# Mutating an antibody Fv against a bacterial DUF1330 protein

The target was a bacterial DUF1330 domain-containing protein: MKGYWIAQSDVKDEAGHALYVKAAVEYLKRQGAKTLVVYRGRYEVVEGAPRSRQLVQEFPDYETALAAYHSEEYREIRKLRADTADVDLVIVEGVAPLL

The starting binder was an antibody Fv: VH: QVQLQQSGPGLVKPSGTLSLTCAVSGASIYEFGLWSWVRQSPGRGLEWIGGIDVFGNTTYSPSLKSRVTMSVDQPKNQFSLHLTSVTAADTAVYYCARKAEYKDYWGQGTLVTVSS VL: DIQLTQSPSSLSVSVGDRVTITCRASQAIYNYLAWYQQKPGKAPKLLLYATSNLQSGVPSRFSGSGSGTDFTLTISSLQPEDFATYYCQHYSYEYFFGGGTKVEIK

Structure prediction before any mutation:
């Protein structure tokens, strides 16, 4: 079963946040992540007050998704966004594909 | 000050490849948005060609997608357009742009003429 | 596959006139519609995004409205610097421009 990072963010400092994005894009590629949703597509807020940017990354499995977040390398990368964005991030296991 | 500076040949032979590069200064190519190419000829208004995002996802105009490729050179902070099998109908002013919902940056425009 | 039809294709108007330009989408596009102004020899300039939001530095005489498939750009009192061509644009993962509306001096 695949693993997923599901993130919502509000970026406060676009120029500063680009430093995080540079490091994160290269790191996530090495972890086998594929981008399924990047926040430039259409969306509609139908209920609640979600943050303005939606991102979904798919990993080969749940353990890979967890390890990617908890690694020392990502801990250092995450510091680059500490003051540039407010982020909600959840890591979840997917379901088996229907046959 | 964000600047998008275009470069590339202004003359391309029929059946050749049109190649343009857009260099970004004052901002990082890792800012989110769609790094895009748009063209305009005298008898046709603005025509979106396609774009590439920071993750490398490309989206191309349906009418051009069989002839178009785009790329990002992350170390050089640049993105590029390649349009193959050109004809006189591809003669236009070509613009690069970074497009996000609330903010655009545009290059200066490059006239590309397809002629023998 | 979204097509944008602008009308009229051109207008002959005088300074001080109220100008209304329409843009019709071939299918519903929610509010993901922008308006651009272009003067000869220059890159397009973003005027409005998300149907009605003015870009920073754009005069308040420009306004936008609409929803679904029918959208309108209004210039409440045309100024000499507003003679230009105006384009609507739908933006999502793909971009589509309308055919343009040339606003010229009567």
């Amino acid at each position: 079963m695949k693993g997923y990072w599901i993130a919502q963010s509000d970026v406060k400092d676009e120029a500063g946040h680009a430093l995080y994005v540079k490091a994160a894009v290269e790191y996530l590629k090495r972890q086998g992540a594929k981008t399924l949703v990047v926040y430039r597509g259409r969306y509609e807020v139908v209920e609640g007050a979600p943050r303005s940017r939606q991102l979904v990354q798919e990993f080969p499995d749940y353990e890979t998704a967890l390890a990617a977040y908890h690694s020392e390398e990502y801990r250092e990368i995450r510091k680059l966004r500490a003051d540039t964005a407010d982020v909600d991030l959840v890591i979840v296991e997917g379901v088996a594909p229907l046959l | 000050q964000v600047q998008l500076q275009q470069s590339g040949p202004g003359l391309v032979k029929p059946s050749g490849t049109l190649s343009l590069t857009c260099a970004v200064s004052g901002a990082s190519i890792y800012e989110f948005g769609l790094w895009s190419w748009v063209r305009q000829s005298p008898g046709r208004g603005l025509e979106w060609i396609g774009g590439i995002d920071v993750f490398g996802n490309t989206t191309y105009s349906p009418s051009l997608k069989s002839r178009v490729t785009m790329s990002v050179d992350q170390p050089k902070n640049q993105f590029s357009l390649h349009l193959t099998s050109v004809t006189a109908a591809d003669t236009a002013v070509y613009y690069c742009a970074r497009k996000a919902e609330y903010k655009d940056y545009w290059g200066q425009g490059t006239l590309v003429t397809v002629s023998s | 596959d979204i097509q944008l039809t602008q009308s009229p294709s051109s207008l002959s108007v005088s300074v001080g006139d109220r100008v209304t330009i329409t843009c019709r989408a071939s299918q519903a596009i929610y509010n993901y519609l922008a308006w651009y102004q272009q003067k000869p020899g220059k890159a397009p300039k973003l005027l409005l995004y998300a149907t009605s939001n003015l870009q920073s530095g754009v005069p308040s005489r420009f306004s936008g409205s609409g929803s679904g498939t029918d959208f309108t750009l209004t210039i409440s009192s045309l100024q000499p610097e507003d003679f230009a061509t105006y384009y609507c644009q739908h933006y999502s993962y793909e971009y589509f421009f309308g055919g343009g509306t040339k606003v010229e001096i009567k």

The site combined a helical face (E14, A15, A18, V21, K22, A24, V25, L28), strand residues (T35, R53, L55, Q57) and a loop (V38, Y39, R40, R42, Y43, E44). Target residues carry no prefix, while H: and L: mark the binder's heavy and light chains, each numbered sequentially.

All structures and effects on binding came from computational prediction, and none was measured. Each round was compared with the best design so far, the reference. Initially this was the starting Fv, which could not be placed reliably on the target.

## Round 1: L:Y93E

Predicted affinity decreased with L:Y93E. An aromatic ring in CDR-L3 became a carboxylate, but neither version docked convincingly, so no contact could account for the drop.

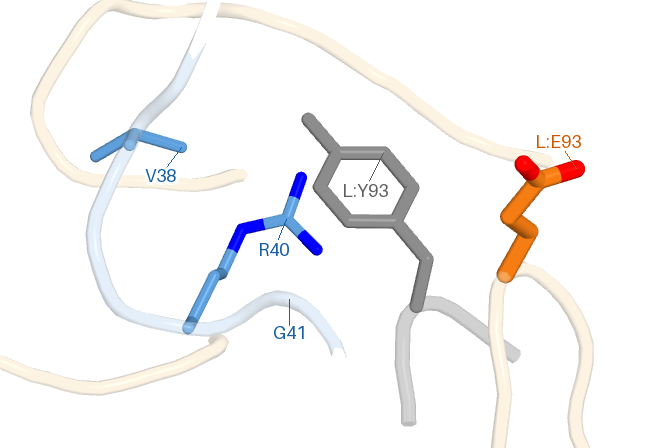
L:Y93E with target V38, R40 and G41; in the close-ups the old side chain is gray, the new one orange and the target's residues blue. Each close-up shows one of several predicted models, with close polar atoms joined by dashes; the description keeps to bonds found in a majority of the models.

## Round 2: H:F32V and L:H90S

With H:F32V and L:H90S, the modelled hold on the target loosened. Both shortened a side chain, in CDR-H1 and CDR-L3 respectively. The placement stayed uncertain, and their effects could not be separated.

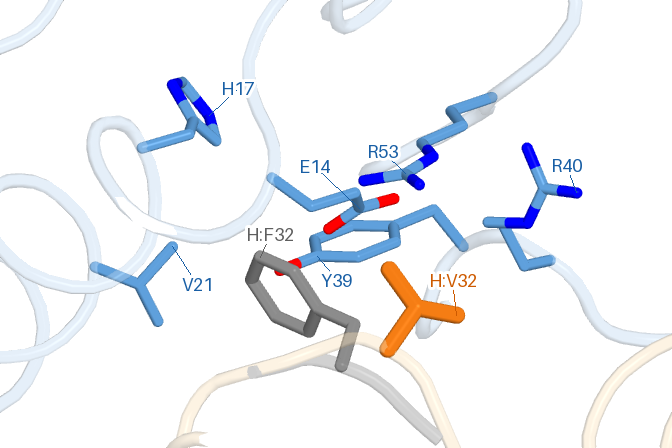
H:F32V with target E14, H17, V21, Y39, R40 and R53.

## Round 3: H:Y30D and L:S92Y

The binding prediction for H:Y30D with L:S92Y was a loss. CDR-H1 traded a ring for an acid while CDR-L3 gained a ring, and there was no dependable interface to interpret.

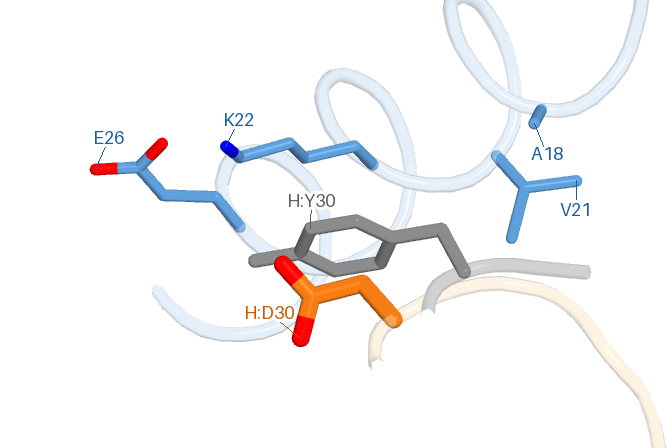
H:Y30D with target A18, V21, K22 and E26.

## Round 4: H:D53F and L:S92V

The H:D53F, L:S92V form was predicted to grip less tightly. Making these CDR-H2 and CDR-L3 positions hydrophobic left the binding mode unresolved, and neither mutation could be blamed individually.

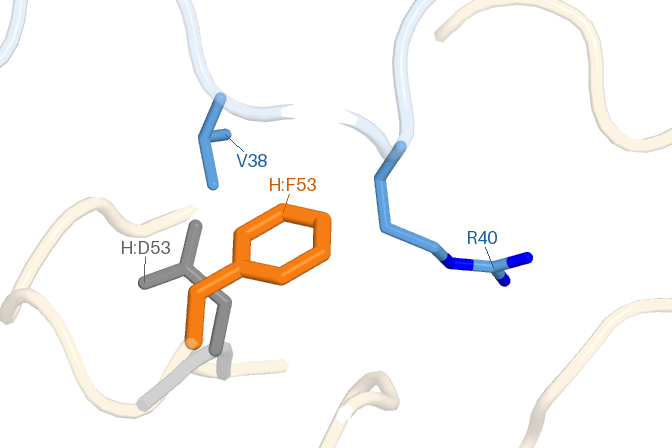
H:D53F with target V38 and R40.

## Round 5: H:L34Q and H:N57K

Computed affinity fell after H:L34Q and H:N57K. The pair put an amide in CDR-H1 and a positive charge in CDR-H2, with no trustworthy contacts to explain the result.

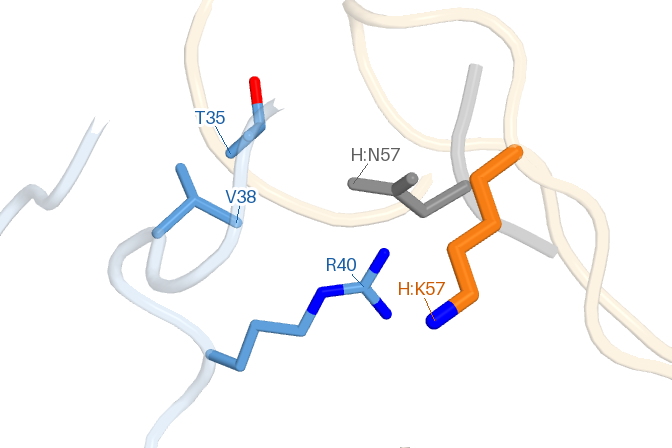
H:N57K with target T35, V38 and R40.

## Round 6: H:V54G

With H:V54G, the predicted hold weakened. Glycine may have made CDR-H2 more flexible, but without a settled complex that remained a guess.

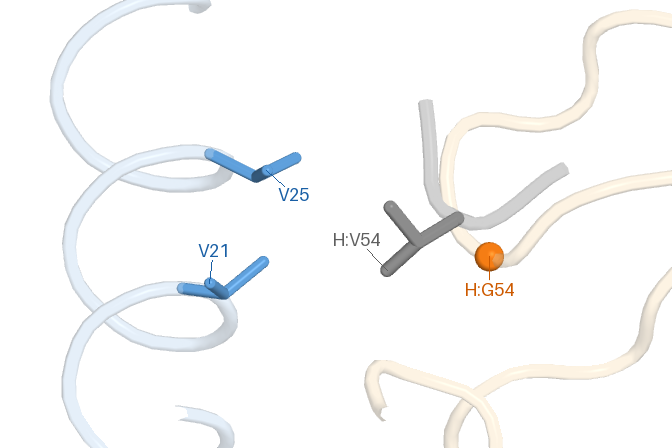
H:V54G with target V21 and V25.

## Round 7: H:E31D

H:E31D came out as a loss in predicted binding. This CDR-H1 acid kept its charge and lost a methylene, and the docking was too uncertain to show why that mattered. The starting Fv remained the reference.

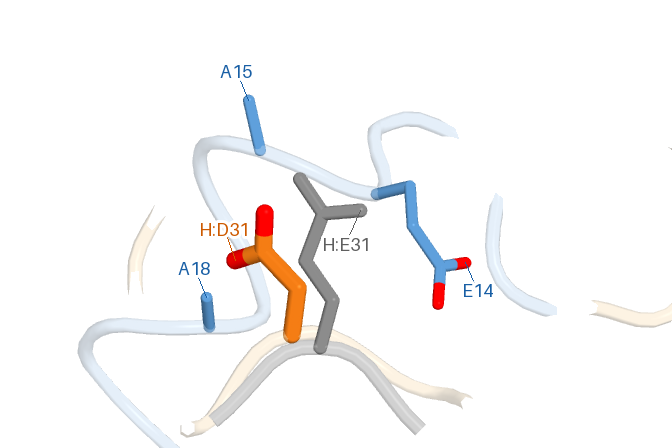
H:E31D with target E14, A15 and A18.

## Round 8: H:F55W

The H:F55W form gripped the target more tightly in the prediction. The Fv now took up a defined position, with this CDR-H2 tryptophan against V25 and L28 of the helix and against T35, V38 and Q57. The larger indole probably spanned this mostly nonpolar patch better than a phenyl ring could. This design became the reference.

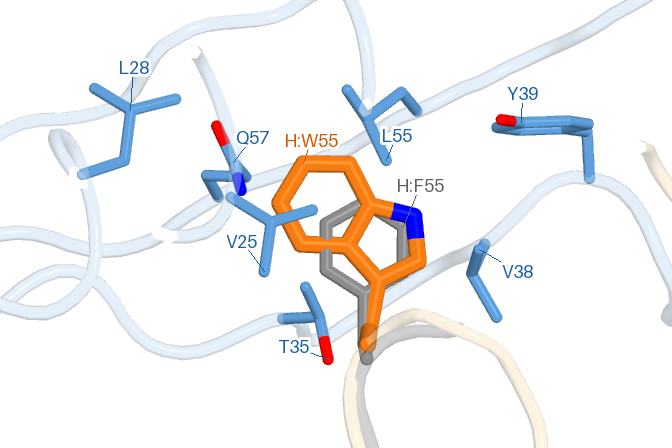
H:F55W with target V25, L28, T35, V38, Y39, L55 and Q57.

## Round 9: H:D53F and H:N57D

Predicted affinity increased with H:D53F and H:N57D together. In the reference, H:D53 formed a salt bridge with R40, and H:N57 only grazed T35 and V38. Afterwards H:F53 lay against V38, Y39 and R40, while H:D57 met V38 and took over the salt bridge. H:W55 also reached V21 and A24, and H:E31 reached A15.

CDR-H2 thus seemed to gain nonpolar contact while keeping an acid for the arginine. H:D53F had been part of a losing pair in round 4, but with a different partner and no H:W55, so the credit here belonged to the pair. Both mutations were carried forward.

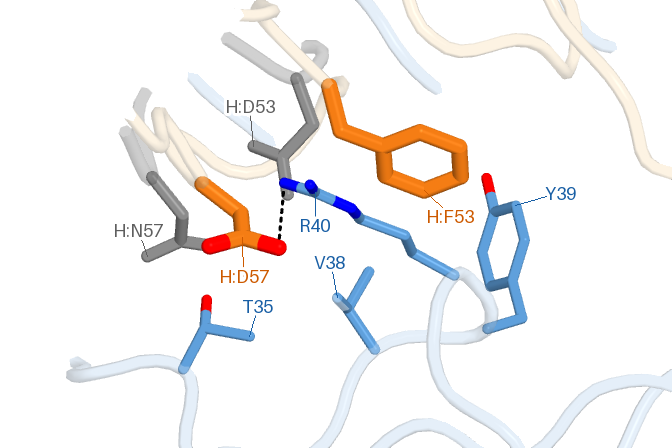
H:D53F and H:N57D with target T35, V38, Y39 and R40.

## Round 10: H:W55F

With the reversion H:W55F, the modelled hold loosened sharply. Phenylalanine kept V25, V38, Y39 and L55, but lost V21, A24, L28 and the hydrogen bond to Y39. It is smaller than tryptophan and has no ring NH to donate, so both reach and hydrogen bonding probably counted. The tryptophan stayed.

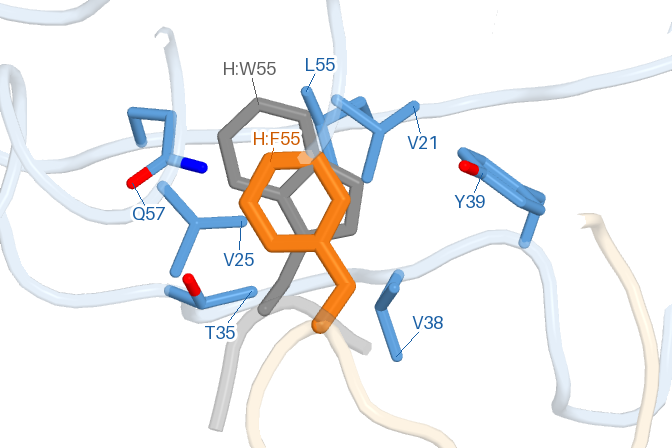
H:W55F with target V21, V25, T35, V38, Y39, L55 and Q57.

## Round 11: H:D57Y and L:S92E

The prediction for H:D57Y with L:S92E was a large loss of binding. H:D57 had touched V38 and paired with R40, and L:S92 had rested against R42; the variant no longer docked reliably. Removing the salt bridge was a plausible cause, though the glutamate could also have contributed. The pair was discarded.

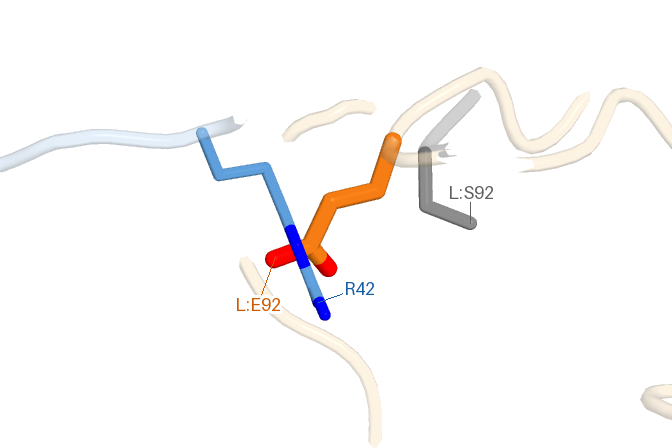
L:S92E with target R42, the variant laid onto the earlier design's pose.

## Round 12: H:D57Q

The H:D57Q form was expected to grip far less tightly, and its position on the target became uncertain. Here the acid was replaced on its own. Glutamine is longer and neutral, so it could not reproduce the salt bridge. With H:D53 already gone, R40 was probably left without a charged partner. H:D57 was retained.

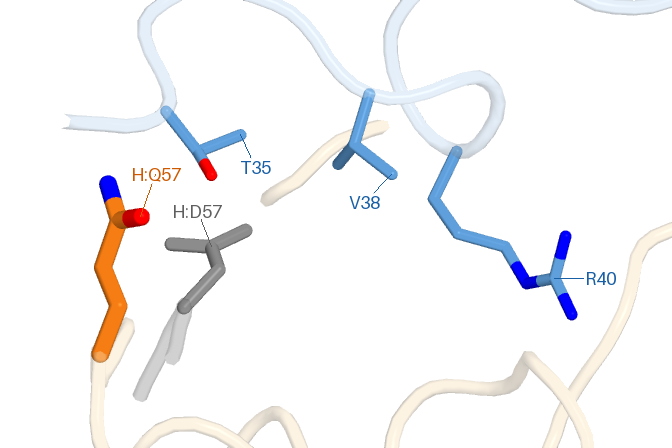
H:D57Q with target T35, V38 and R40.

## Round 13: H:G56E

Computed affinity rose greatly with H:G56E. The CDR-H2 glycine had made no consistent contact, whereas the glutamate formed a salt bridge with R40. H:F32 also came against R40, and L:Y93 hydrogen-bonded to it. In exchange, H:D57 gave up its own salt bridge and H:W55 lost V38.

The ion pair had therefore moved again. I would infer that the glutamate held the arginine where both chains could engage it. This design became the reference.

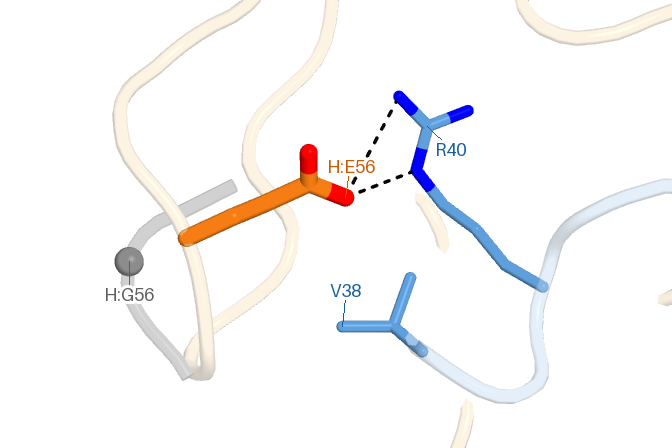
H:G56E with target V38 and R40.

## Round 14: L:Y32Q

With L:Y32Q, the predicted hold slackened greatly. The CDR-L1 tyrosine had lain against R42. Glutamine instead touched Y43 and hydrogen-bonded to the backbone of G41 and Y43, while L:Y30 picked up Y43 and E44 and H:W55 regained V38.

However, H:F32 left R40, L:S92 left R42, and the hydrogen bond from L:Y93 to R40 disappeared. Aromatic rings suit the flat guanidinium and aliphatic stem of arginine, and the new contacts apparently could not compensate for disturbing both arginines. The tyrosine was kept.

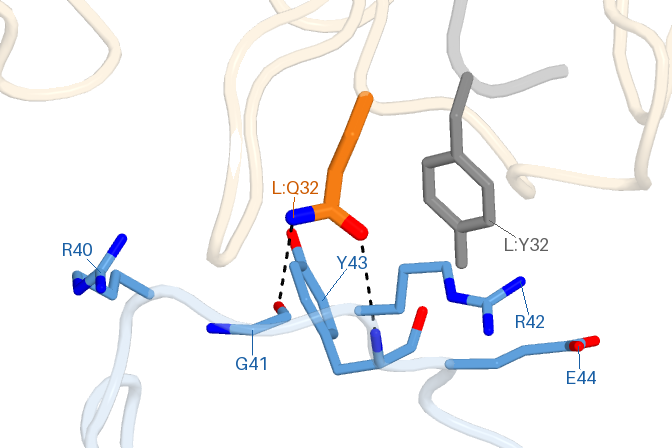
L:Y32Q with target R40, G41, R42, Y43 and E44.

## Round 15: H:F53L

H:F53L registered as a large loss in predicted binding. Leucine still touched V38 and R40 but missed Y39. New contacts joined H:W55 to V38, H:E56 to R40 and L:Y93 to G41, yet the same three contacts from H:F32, L:S92 and L:Y93 were lost as in round 14. Hydrophobicity alone seemed insufficient: the broad, flat ring probably helped seat the target loop. The reference stood.

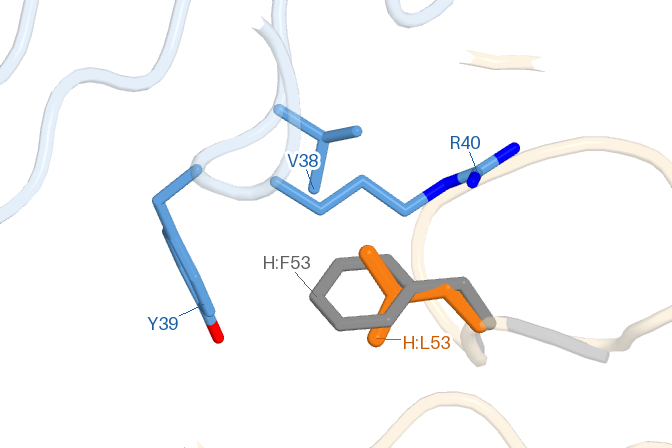
H:F53L with target V38, Y39 and R40.

## The final design

The best design came from round 13 and carried H:D53F, H:F55W, H:G56E and H:N57D, all in CDR-H2: VH: QVQLQQSGPGLVKPSGTLSLTCAVSGASIYEFGLWSWVRQSPGRGLEWIGGIFVWEDTTYSPSLKSRVTMSVDQPKNQFSLHLTSVTAADTAVYYCARKAEYKDYWGQGTLVTVSS VL: DIQLTQSPSSLSVSVGDRVTITCRASQAIYNYLAWYQQKPGKAPKLLLYATSNLQSGVPSRFSGSGSGTDFTLTISSLQPEDFATYYCQHYSYEYFFGGGTKVEIK

It was predicted to bind far better than the starting Fv, with a confidently modelled interface.

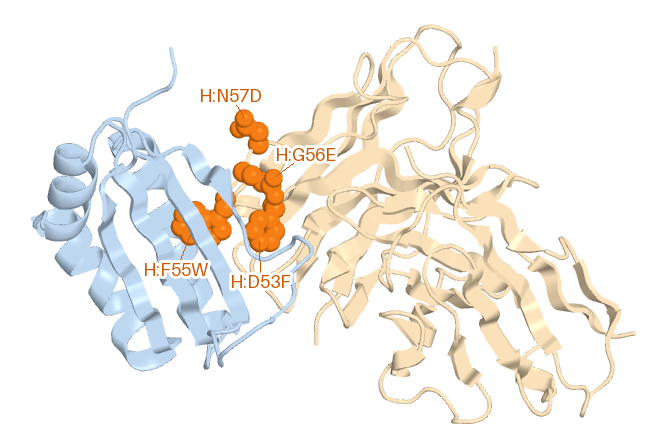
The whole final complex, with the target pale blue, the binder pale orange and side chains that differ from the start as orange spheres.

## What this target wants from a binder

The predictions favored tryptophan at H:55, where it finally covered V21, A24, V25, L28, Y39, L55 and Q57, hydrogen-bonded to Y39 and made a backbone hydrogen bond with T35. They also favored phenylalanine at H:53 against V38, Y39 and R40, and tyrosine at L:32 against R42.

R40 was the polar center of the modelled interface. It was best served by glutamate at H:56, with hydrogen bonds from H:T59 and L:Y93 and nonpolar contact from H:F32, H:L34 and H:F53. H:D57 mattered while it supplied the salt bridge, but was not retested afterwards. At the edges, H:Y30 covered A18, V21 and K22, H:E31 met E14 and A15, and L:S92 touched R42, though these positions were less clearly tested.

The changes to avoid, by these predictions, were shrinking the aromatics at H:53, H:55 or L:32, leaving R40 without an acidic partner, and gaining peripheral contacts at the expense of those around R40 and R42.